Side-chain preferences of a helical minibinder against SKP1-like protein 11

A phenylalanine projected from a helix of Nicotiana SKP1-like protein 11 and met a cluster of side chains from the starting binder. Around it lay a largely hydrophobic surface of leucines and valines, bordered by polar residues. The target sequence may represent a single domain of the protein, and the binder was a 74-residue helical minibinder.

Target sequence: MSSEKLLTLKTSDGAEFQIEEAVAVRSQLIKNMAEAEGAIHLPNVRSDTMIKVIEYWKKHSEKGISEDELNNFDKNLVKLHHSDLFELVVAANFLADR

Starting binder sequence: MMSKLGELAIRAYLAEMAGINPEGAEEEVERLKREFGERVKEDYEEKGIEDAEEAKRRIDEAFEELLEELKALQ

A model of the two together, with the target as the first chain:
Amino acid sequence: MSSEKLLTLKTSDGAEFQIEEAVAVRSQLIKNMAEAEGAIHLPNVRSDTMIKVIEYWKKHSEKGISEDELNNFDKNLVKLHHSDLFELVVAANFLADR
Amino acid sequence: MMSKLGELAIRAYLAEMAGINPEGAEEEVERLKREFGERVKEDYEEKGIEDAEEAKRRIDEAFEELLEELKALQ
């Protein structure tokens, strides 16, 4: 059961994502910015990268998921070219996810 | 403290590059650490994002922790 509060994230290429606050607060950056009204702007995160970040957050927010299932999900998530892995590192570092 | 997702992404890259030789893996970690650290700093500076040096420092810390883990597995 997800929180009803939705945050709007705006990426560097202008895409907007809505996500439950409860899913996104593992990011310390978003947790700090959630009080502000309006979209949370992420100037160094592209939309294709943000998709993967959100998939990671949602998967790791599932209750009752086994460690093996999480490990398999994580392995598949990061089967990416080096340039895409760099973007993921930058985004994750900026978002300071826990 | 390092981002968990960032650490995962770095670990995935290292696993592909270092599957052959632990000594080779350490050299790849050092090279990648320099490359990622400098690129993160450049990205922050190009986009006017504050604290480029802190971002680089967090990347460096992530690589150092992963290097220590790699050594411990040997």

Nothing was tested at the bench, so all structures and effects on binding described here are computational predictions.

The target's phenylalanine, Phe86, lay against Phe36, Arg39 and Val40 of the binder's second helix. In the binder's first helix, Leu5 sat among the target's Val53, Tyr56, Leu88 and Ala92, while Leu8 and Ala12 met the target's Val78. The third helix reached the target's Asn93, and Ile49, in the preceding loop, rested on the target's Pro43, Asn44 and Phe94. Each mutant was made from the running best, initially this design, and compared with it. All mutations refer to the binder.

The mutant combining L5A, D43N and Y44F was predicted to bind much more weakly. It could not be placed on the target with confidence, so its contacts were unknown. Asp43 and Tyr44, in the second helix, had only grazed the target, whereas Leu5 had filled a hydrophobic pocket. Leaving only a methyl group there was the likeliest cause, although no mutant isolated it.

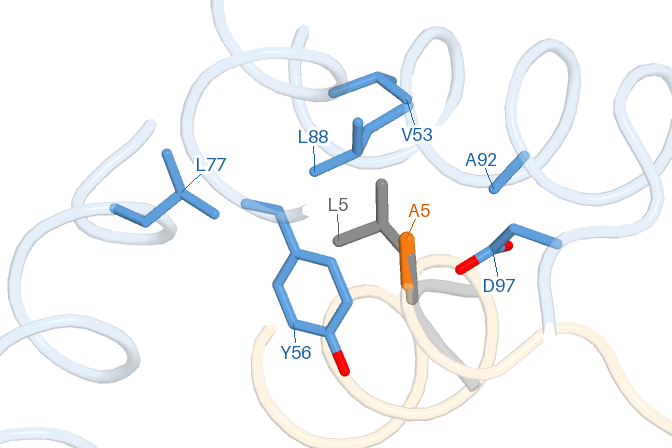
L5A beside the target's Val53, Tyr56, Leu88 and Ala92, with the old side chain gray, the new one orange and target residues blue. Each close-up shows one of several predicted models, with close polar atoms joined by dashes; the discussion ignores those that don't recur across predictions.

With M2V, A12S and V40Y, predicted affinity decreased. Again no reliable binding geometry emerged. Met2, in the N-terminal loop, had scarcely reached the target's Asp97, but Ala12 and Val40 had made nonpolar contacts with the target's Val78 and Phe86. A hydroxyl at the former position or a bulky ring at the latter could have disturbed that fit.

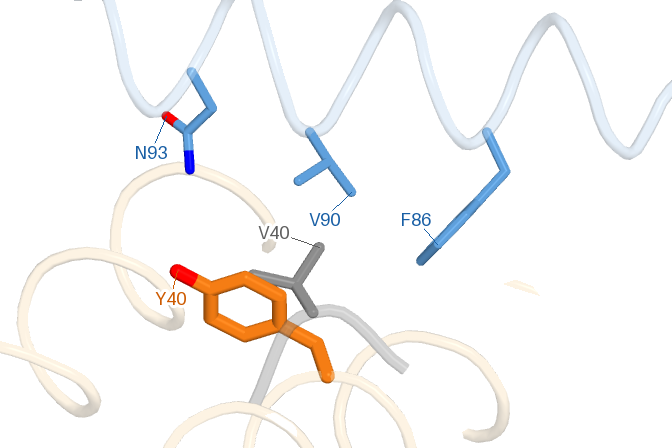
V40Y laid onto the earlier design's pose, with the target's Phe86, Val90 and Asn93.

Pairing L8F with V40F was expected to reduce affinity. The arrangement of this complex was also uncertain. Leu8 had lain against the target's Asp74 and Val78, and Val40 against its Phe86. Both mutations preserved hydrophobicity while adding a rigid ring, which suggested that shape mattered at one or both positions.

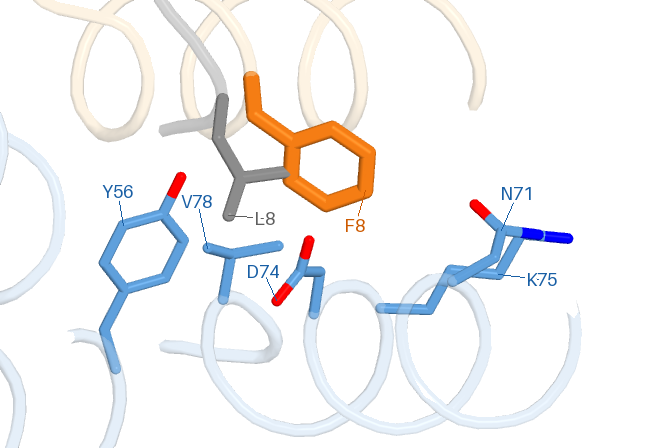
L8F near the target's Tyr56, Asp74 and Val78.

L5K, I10M and Y44F together brought a large decrease in predicted affinity. No dependable model of the complex was obtained. Methionine kept position 10 nonpolar where isoleucine had met the target's Val89, and Y44F removed only a peripheral hydroxyl. Lysine, however, put a charge in place of the pocket-filling Leu5, and burying a charge among hydrophobic residues is generally costly.

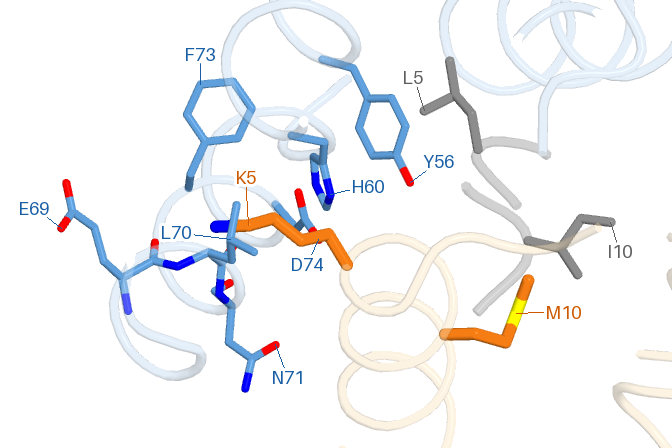
L5K and I10M laid onto the earlier design's pose, with the target's Tyr56, Phe73 and Asp74 among the residues drawn.

The mutant carrying A18I, I20S and D43L was predicted to bind more tightly. Positions 18 and 20, in the first helix, had no persistent target contact before or after. Asp43 had only brushed the target's Asn44 and Val90, whereas leucine settled against Asn44, plausibly because an uncharged side chain is easier to shield from water. The binder's Met17 also gained the target's His82, while its Ile49 lost Phe94. The individual contributions could not be separated, and all three mutations were carried forward in the new running best.

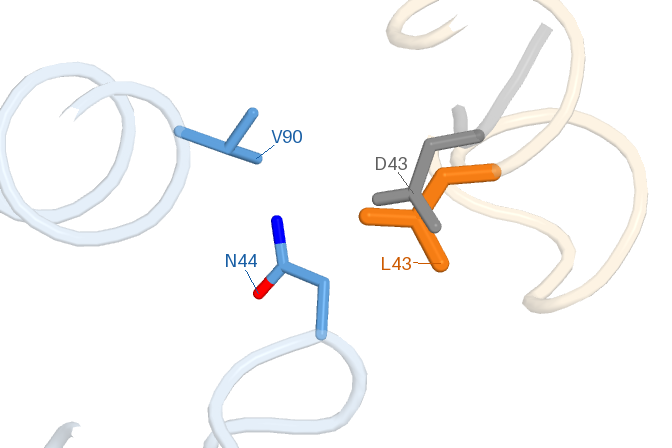
D43L with the target's Asn44 and Val90.

Introducing L43D, Y44R and I59M was expected to reduce affinity sharply. The restored aspartate formed a hydrogen bond to the target's Asn44, and Arg44 made only a glancing contact with the target's Asn93. In the third helix, Met59 kept Asn93 but lacked the isoleucine's contact with the target's Val89. The binder's Ile49 also left Pro43 and Asn44. The new hydrogen bond apparently did not compensate for the lost packing.

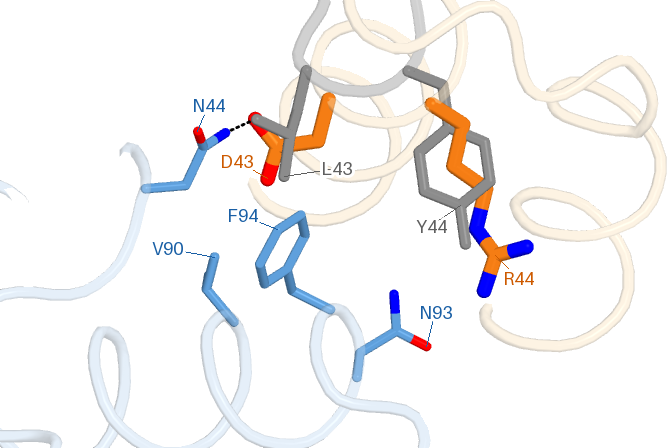
L43D and Y44R with the target's Asn44, Val90, Asn93 and Phe94, the old binder laid onto the new pose.

I10L with Y13D left predicted affinity essentially unchanged. Leu10 made a looser contact with the target's Val89 than isoleucine had. Tyr13, also in the first helix, had lain on the target's Leu85 and Phe86, while aspartate kept Leu85 and formed a hydrogen bond to the target's His82. That bond may have offset the missing ring and the withdrawal of the binder's Glu16 and Met17 from the histidine. The mutations were not retained.

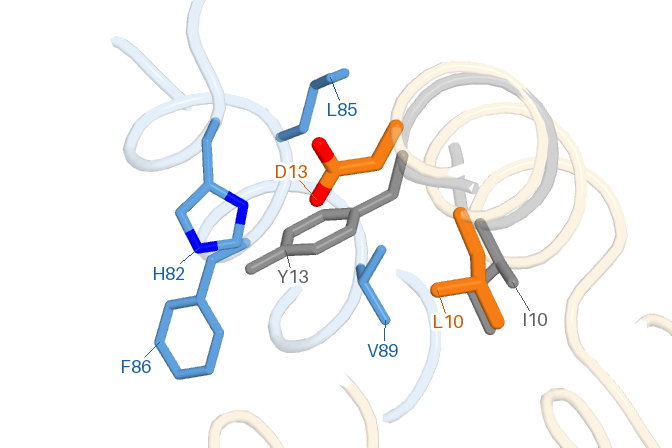
Y13D and I10L with the target's His82, Leu85, Phe86 and Val89.

The combination of S3K, M17K and I49Q was predicted to bind more weakly. Ser3, just before the first helix, had nestled against the target's Ala92 and Ala96 and formed a hydrogen bond to Asp97. Lysine gave up these contacts for a backbone hydrogen bond to the target's Tyr56, perhaps being too long for the serine's niche. Lys17 stayed on the target's His82, but Gln49 only skimmed Pro43 and Asn44, where isoleucine had packed.

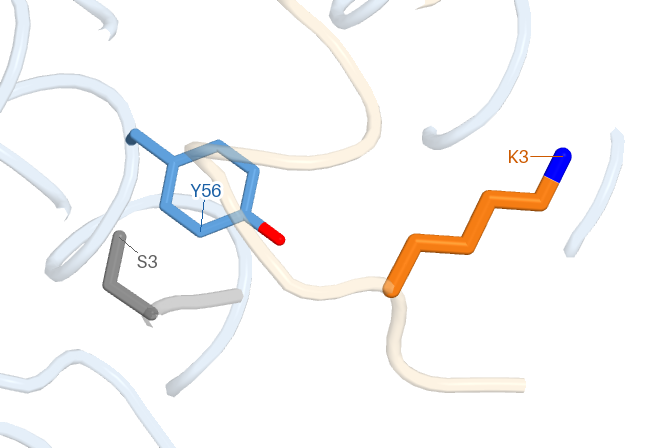
S3K and the target's Tyr56, with the old binder laid onto the new pose.

Predicted affinity fell steeply with M2Y, M17Q and V40F. Tyr2 lost the methionine's contact with the target's Asn93, and Gln17 exchanged packing on His82 for a hydrogen bond. Val40 had only loosely touched the target's Phe86 and Val90 in the running best, and phenylalanine reached Val89, Val90 and Asn93. Meanwhile, the binder's Ile49 and Ile59 lost contacts. The ring may have pushed its neighbors off the target, consistent with the earlier aromatic substitutions here.

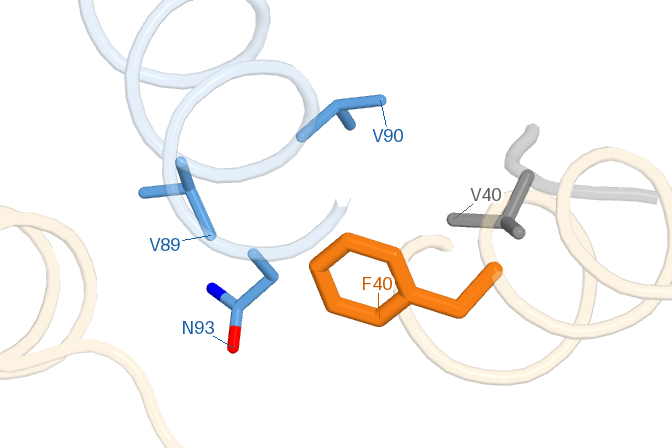
V40F with the target's Val89, Val90 and Asn93.

I10V, F36M and R58K were together expected to reduce affinity. Val10 kept the target's Val89, and Met36 retained Phe86 and Val89 while adding Val90. Lys58 lost the arginine's light contact with the target's Asn93 and Ala96, and the binder's Ile49 and Ile59 again lost packing. Although each substitution was conservative, a flexible methionine and a shorter basic side chain may have supported the interface less well.

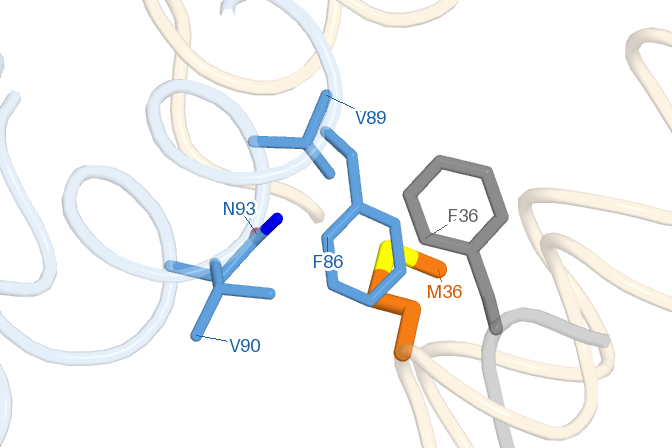
F36M with the target's Phe86, Val89, Val90 and Asn93.

A mutant bearing I10E, A12I and F36Y was predicted to bind more weakly. Glu10 still met the target's Val89, now placing a charge beside a nonpolar residue, and Ile12 kept the alanine's partners, Val78 and Leu85. Tyr36 stayed on the target's Phe86, traded Val89 for Val90 and formed a hydrogen bond to Glu87. The binder as a whole shifted, possibly to accommodate the added bulk, and its Arg39 lost Phe86.

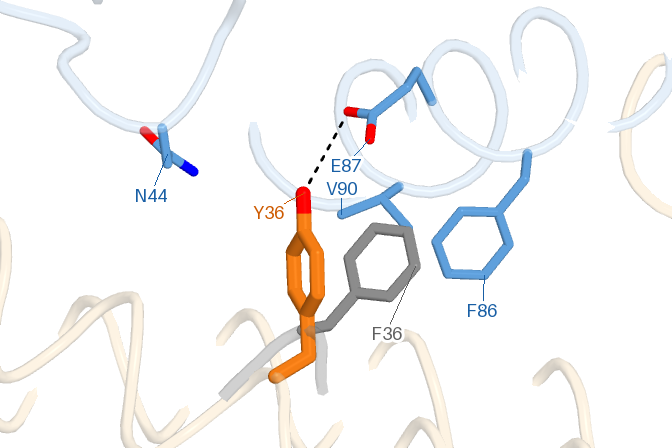
F36Y with the target's Asn44, Phe86, Glu87 and Val90, the old binder laid onto the new pose.

K4R with L66N was expected to enhance affinity greatly. At the start of the first helix, arginine behaved as lysine had, lying against the target's Arg98 and sharing a main-chain hydrogen bond with Asp97. Position 66, in the third helix, had no lasting target contact with either side chain. Elsewhere, the binder's Glu35 gained a hydrogen bond to the target's His82, Phe36 gained Leu85, and Ala9 moved from Leu88 to Val78, while some other contacts lapsed. The contacts did not explain so large a change. This mutant became the running best, retaining both mutations.

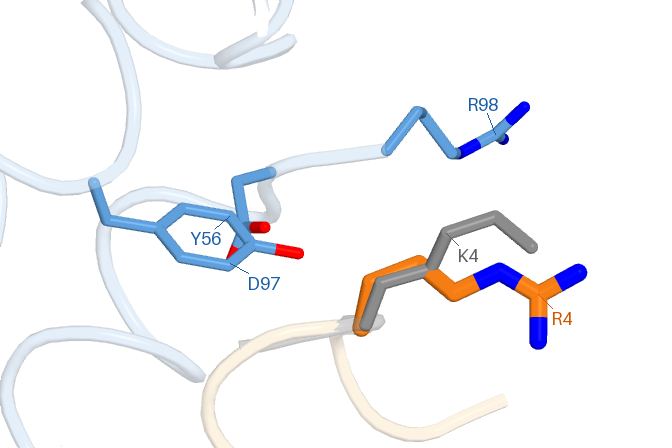
K4R with the target's Tyr56, Asp97 and Arg98.

L5I, R39F and R58M produced a large drop in predicted affinity. Ile5 kept all the leucine's pocket partners, Phe39 extended from the target's Phe86 to Glu87 and Val90, and Met58 largely withdrew from Asn93. The binder's Phe36 lost Leu85, and its Val40 lost Phe86. Isoleucine's branching near the backbone may have fitted the pocket less well, but the removal of two arginines facing polar parts of the target could equally have been responsible.

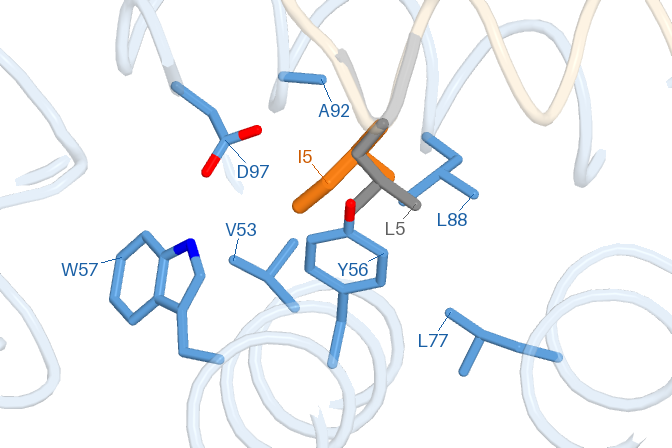
L5I among the target's Val53, Tyr56, Leu88, Ala92 and Asp97.

With F36L and K47A, the binder was predicted to bind more weakly. Leu36 kept the target's Phe86 but exchanged Leu85 for Val89. At the end of the second helix, Lys47 had rested on the target's Pro43, whereas alanine met Phe94. Farther away, the binder's Ser3, Arg4 and Leu5 lost hydrogen bonds to the target's Ala92 or Asp97, suggesting that the smaller side chains had altered how the whole binder sat.

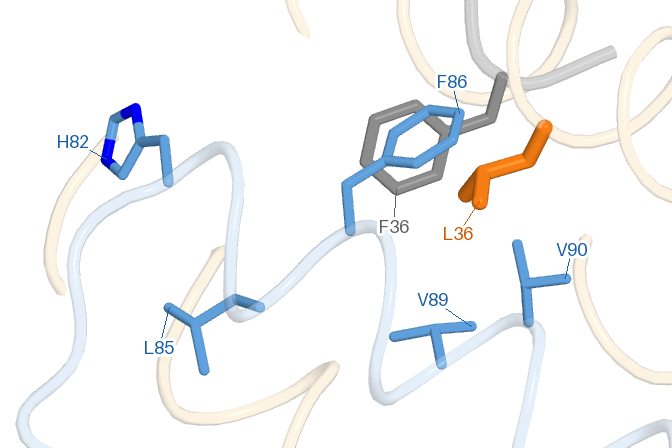
F36L with the target's His82, Leu85, Phe86, Val89 and Val90.

Combining L8M, A9S and E35S was expected to reduce affinity substantially. Met8 kept the target's Asp74 and Val78 and added Tyr56. Ser9 merely grazed the surface where alanine had fitted against Val78, and Ser35 lost the glutamate's hydrogen bond to the target's His82. A hydroxyl facing valines and leucines, together with that missing bond, may have outweighed a new salt bridge between the binder's Arg39 and the target's Glu87.

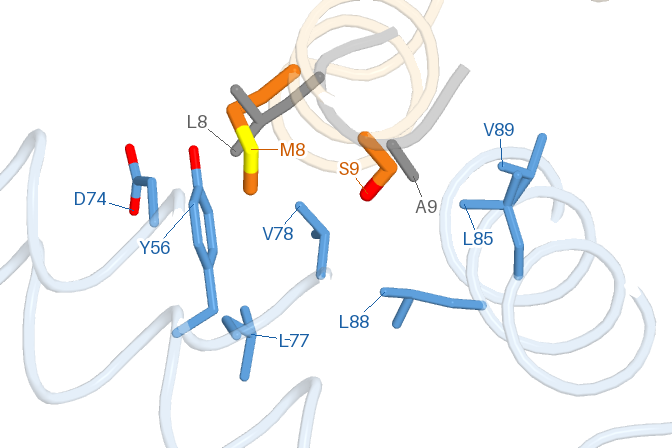
L8M and A9S with the target's Tyr56, Asp74, Val78, Leu85, Leu88 and Val89.

Predicted affinity decreased greatly with I49T and R58Q. Threonine, shorter and more polar than isoleucine, no longer held the target's Pro43 and Asn44. Gln58 formed a hydrogen bond to the target's Asn93 where arginine had packed, but the binder's Arg39 and Val40 both left Phe86. The loop isoleucine may have helped keep the neighboring second helix seated.

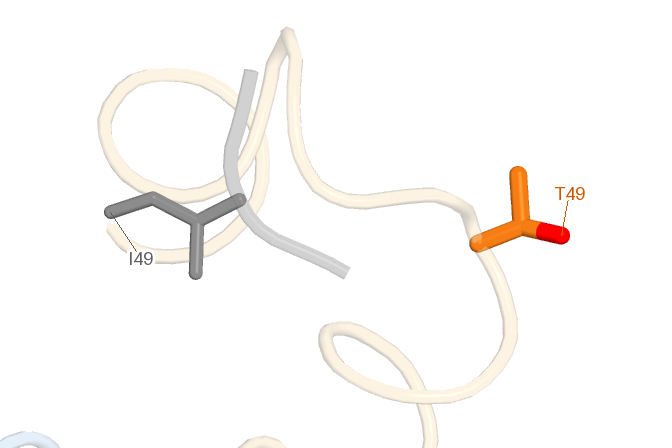
I49T with the old binder laid onto the new pose and no target residue close enough to be drawn.

The mutant with G6I and I49Y was predicted to bind far more weakly. Gly6, in the first helix, had lain close to the target's Val89, Ala92 and Asp97. Isoleucine pressed against Ala92 and Asn93, apparently displacing the binder's Met2 and Ser3 from those residues. Tyr49 met the target's Phe94 instead of Pro43 and Asn44. Either enlarged side chain could have exceeded the available space.

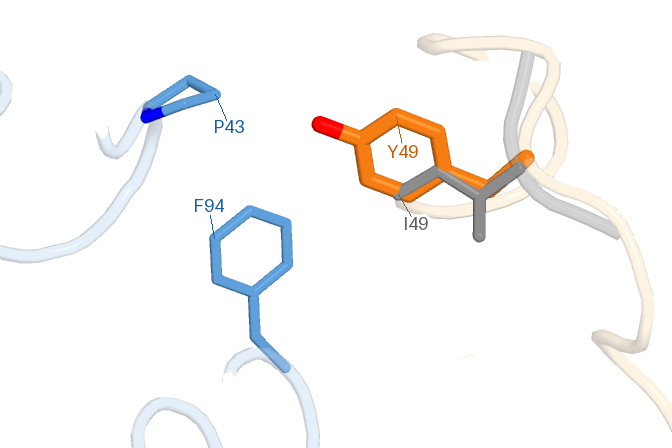
I49Y with the target's Pro43 and Phe94, the old binder laid onto the new pose.

The best design overall carried K4R, A18I, I20S, D43L and L66N. It had a confidently modelled interface and was predicted to bind much more tightly than the starting design.

Final binder sequence: MMSRLGELAIRAYLAEMIGSNPEGAEEEVERLKREFGERVKELYEEKGIEDAEEAKRRIDEAFEENLEELKALQ

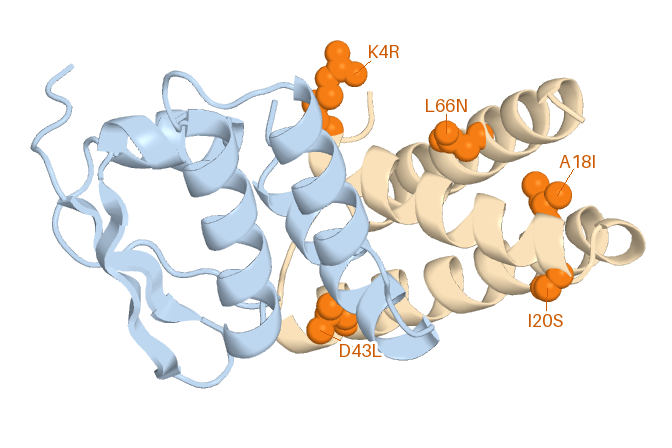
The final complex, with the target pale blue, the binder pale orange and side chains that differ from the start as orange spheres.

Because mutations were always made in groups, the preferences of single positions remained inferences. The predictions favored leucine at binder position 5, in the pocket formed by the target's Val53, Tyr56, Leu88 and Ala92, with Ser3 and the adjoining backbone bonded to Asp97 and Arg4 beside Arg98. They favored a close nonpolar fit along the first helix, with Gly6 left small and Leu8, Ala9 and Ala12 on the target's Val78. The target's Phe86 was best served by Phe36, Arg39 and a compact Val40, and its Pro43 and Asn44 by Lys47, Leu43 and Ile49. Glu35 supplied a polar partner for the target's His82, while Arg58 and Ile59 covered Asn93 and Val89. Positions 10 and 13 tolerated at least one paired change. The models argued against shrinking or charging position 5, placing rings at position 40, introducing polar or aromatic residues at position 49, and giving up established packing for a new hydrogen bond.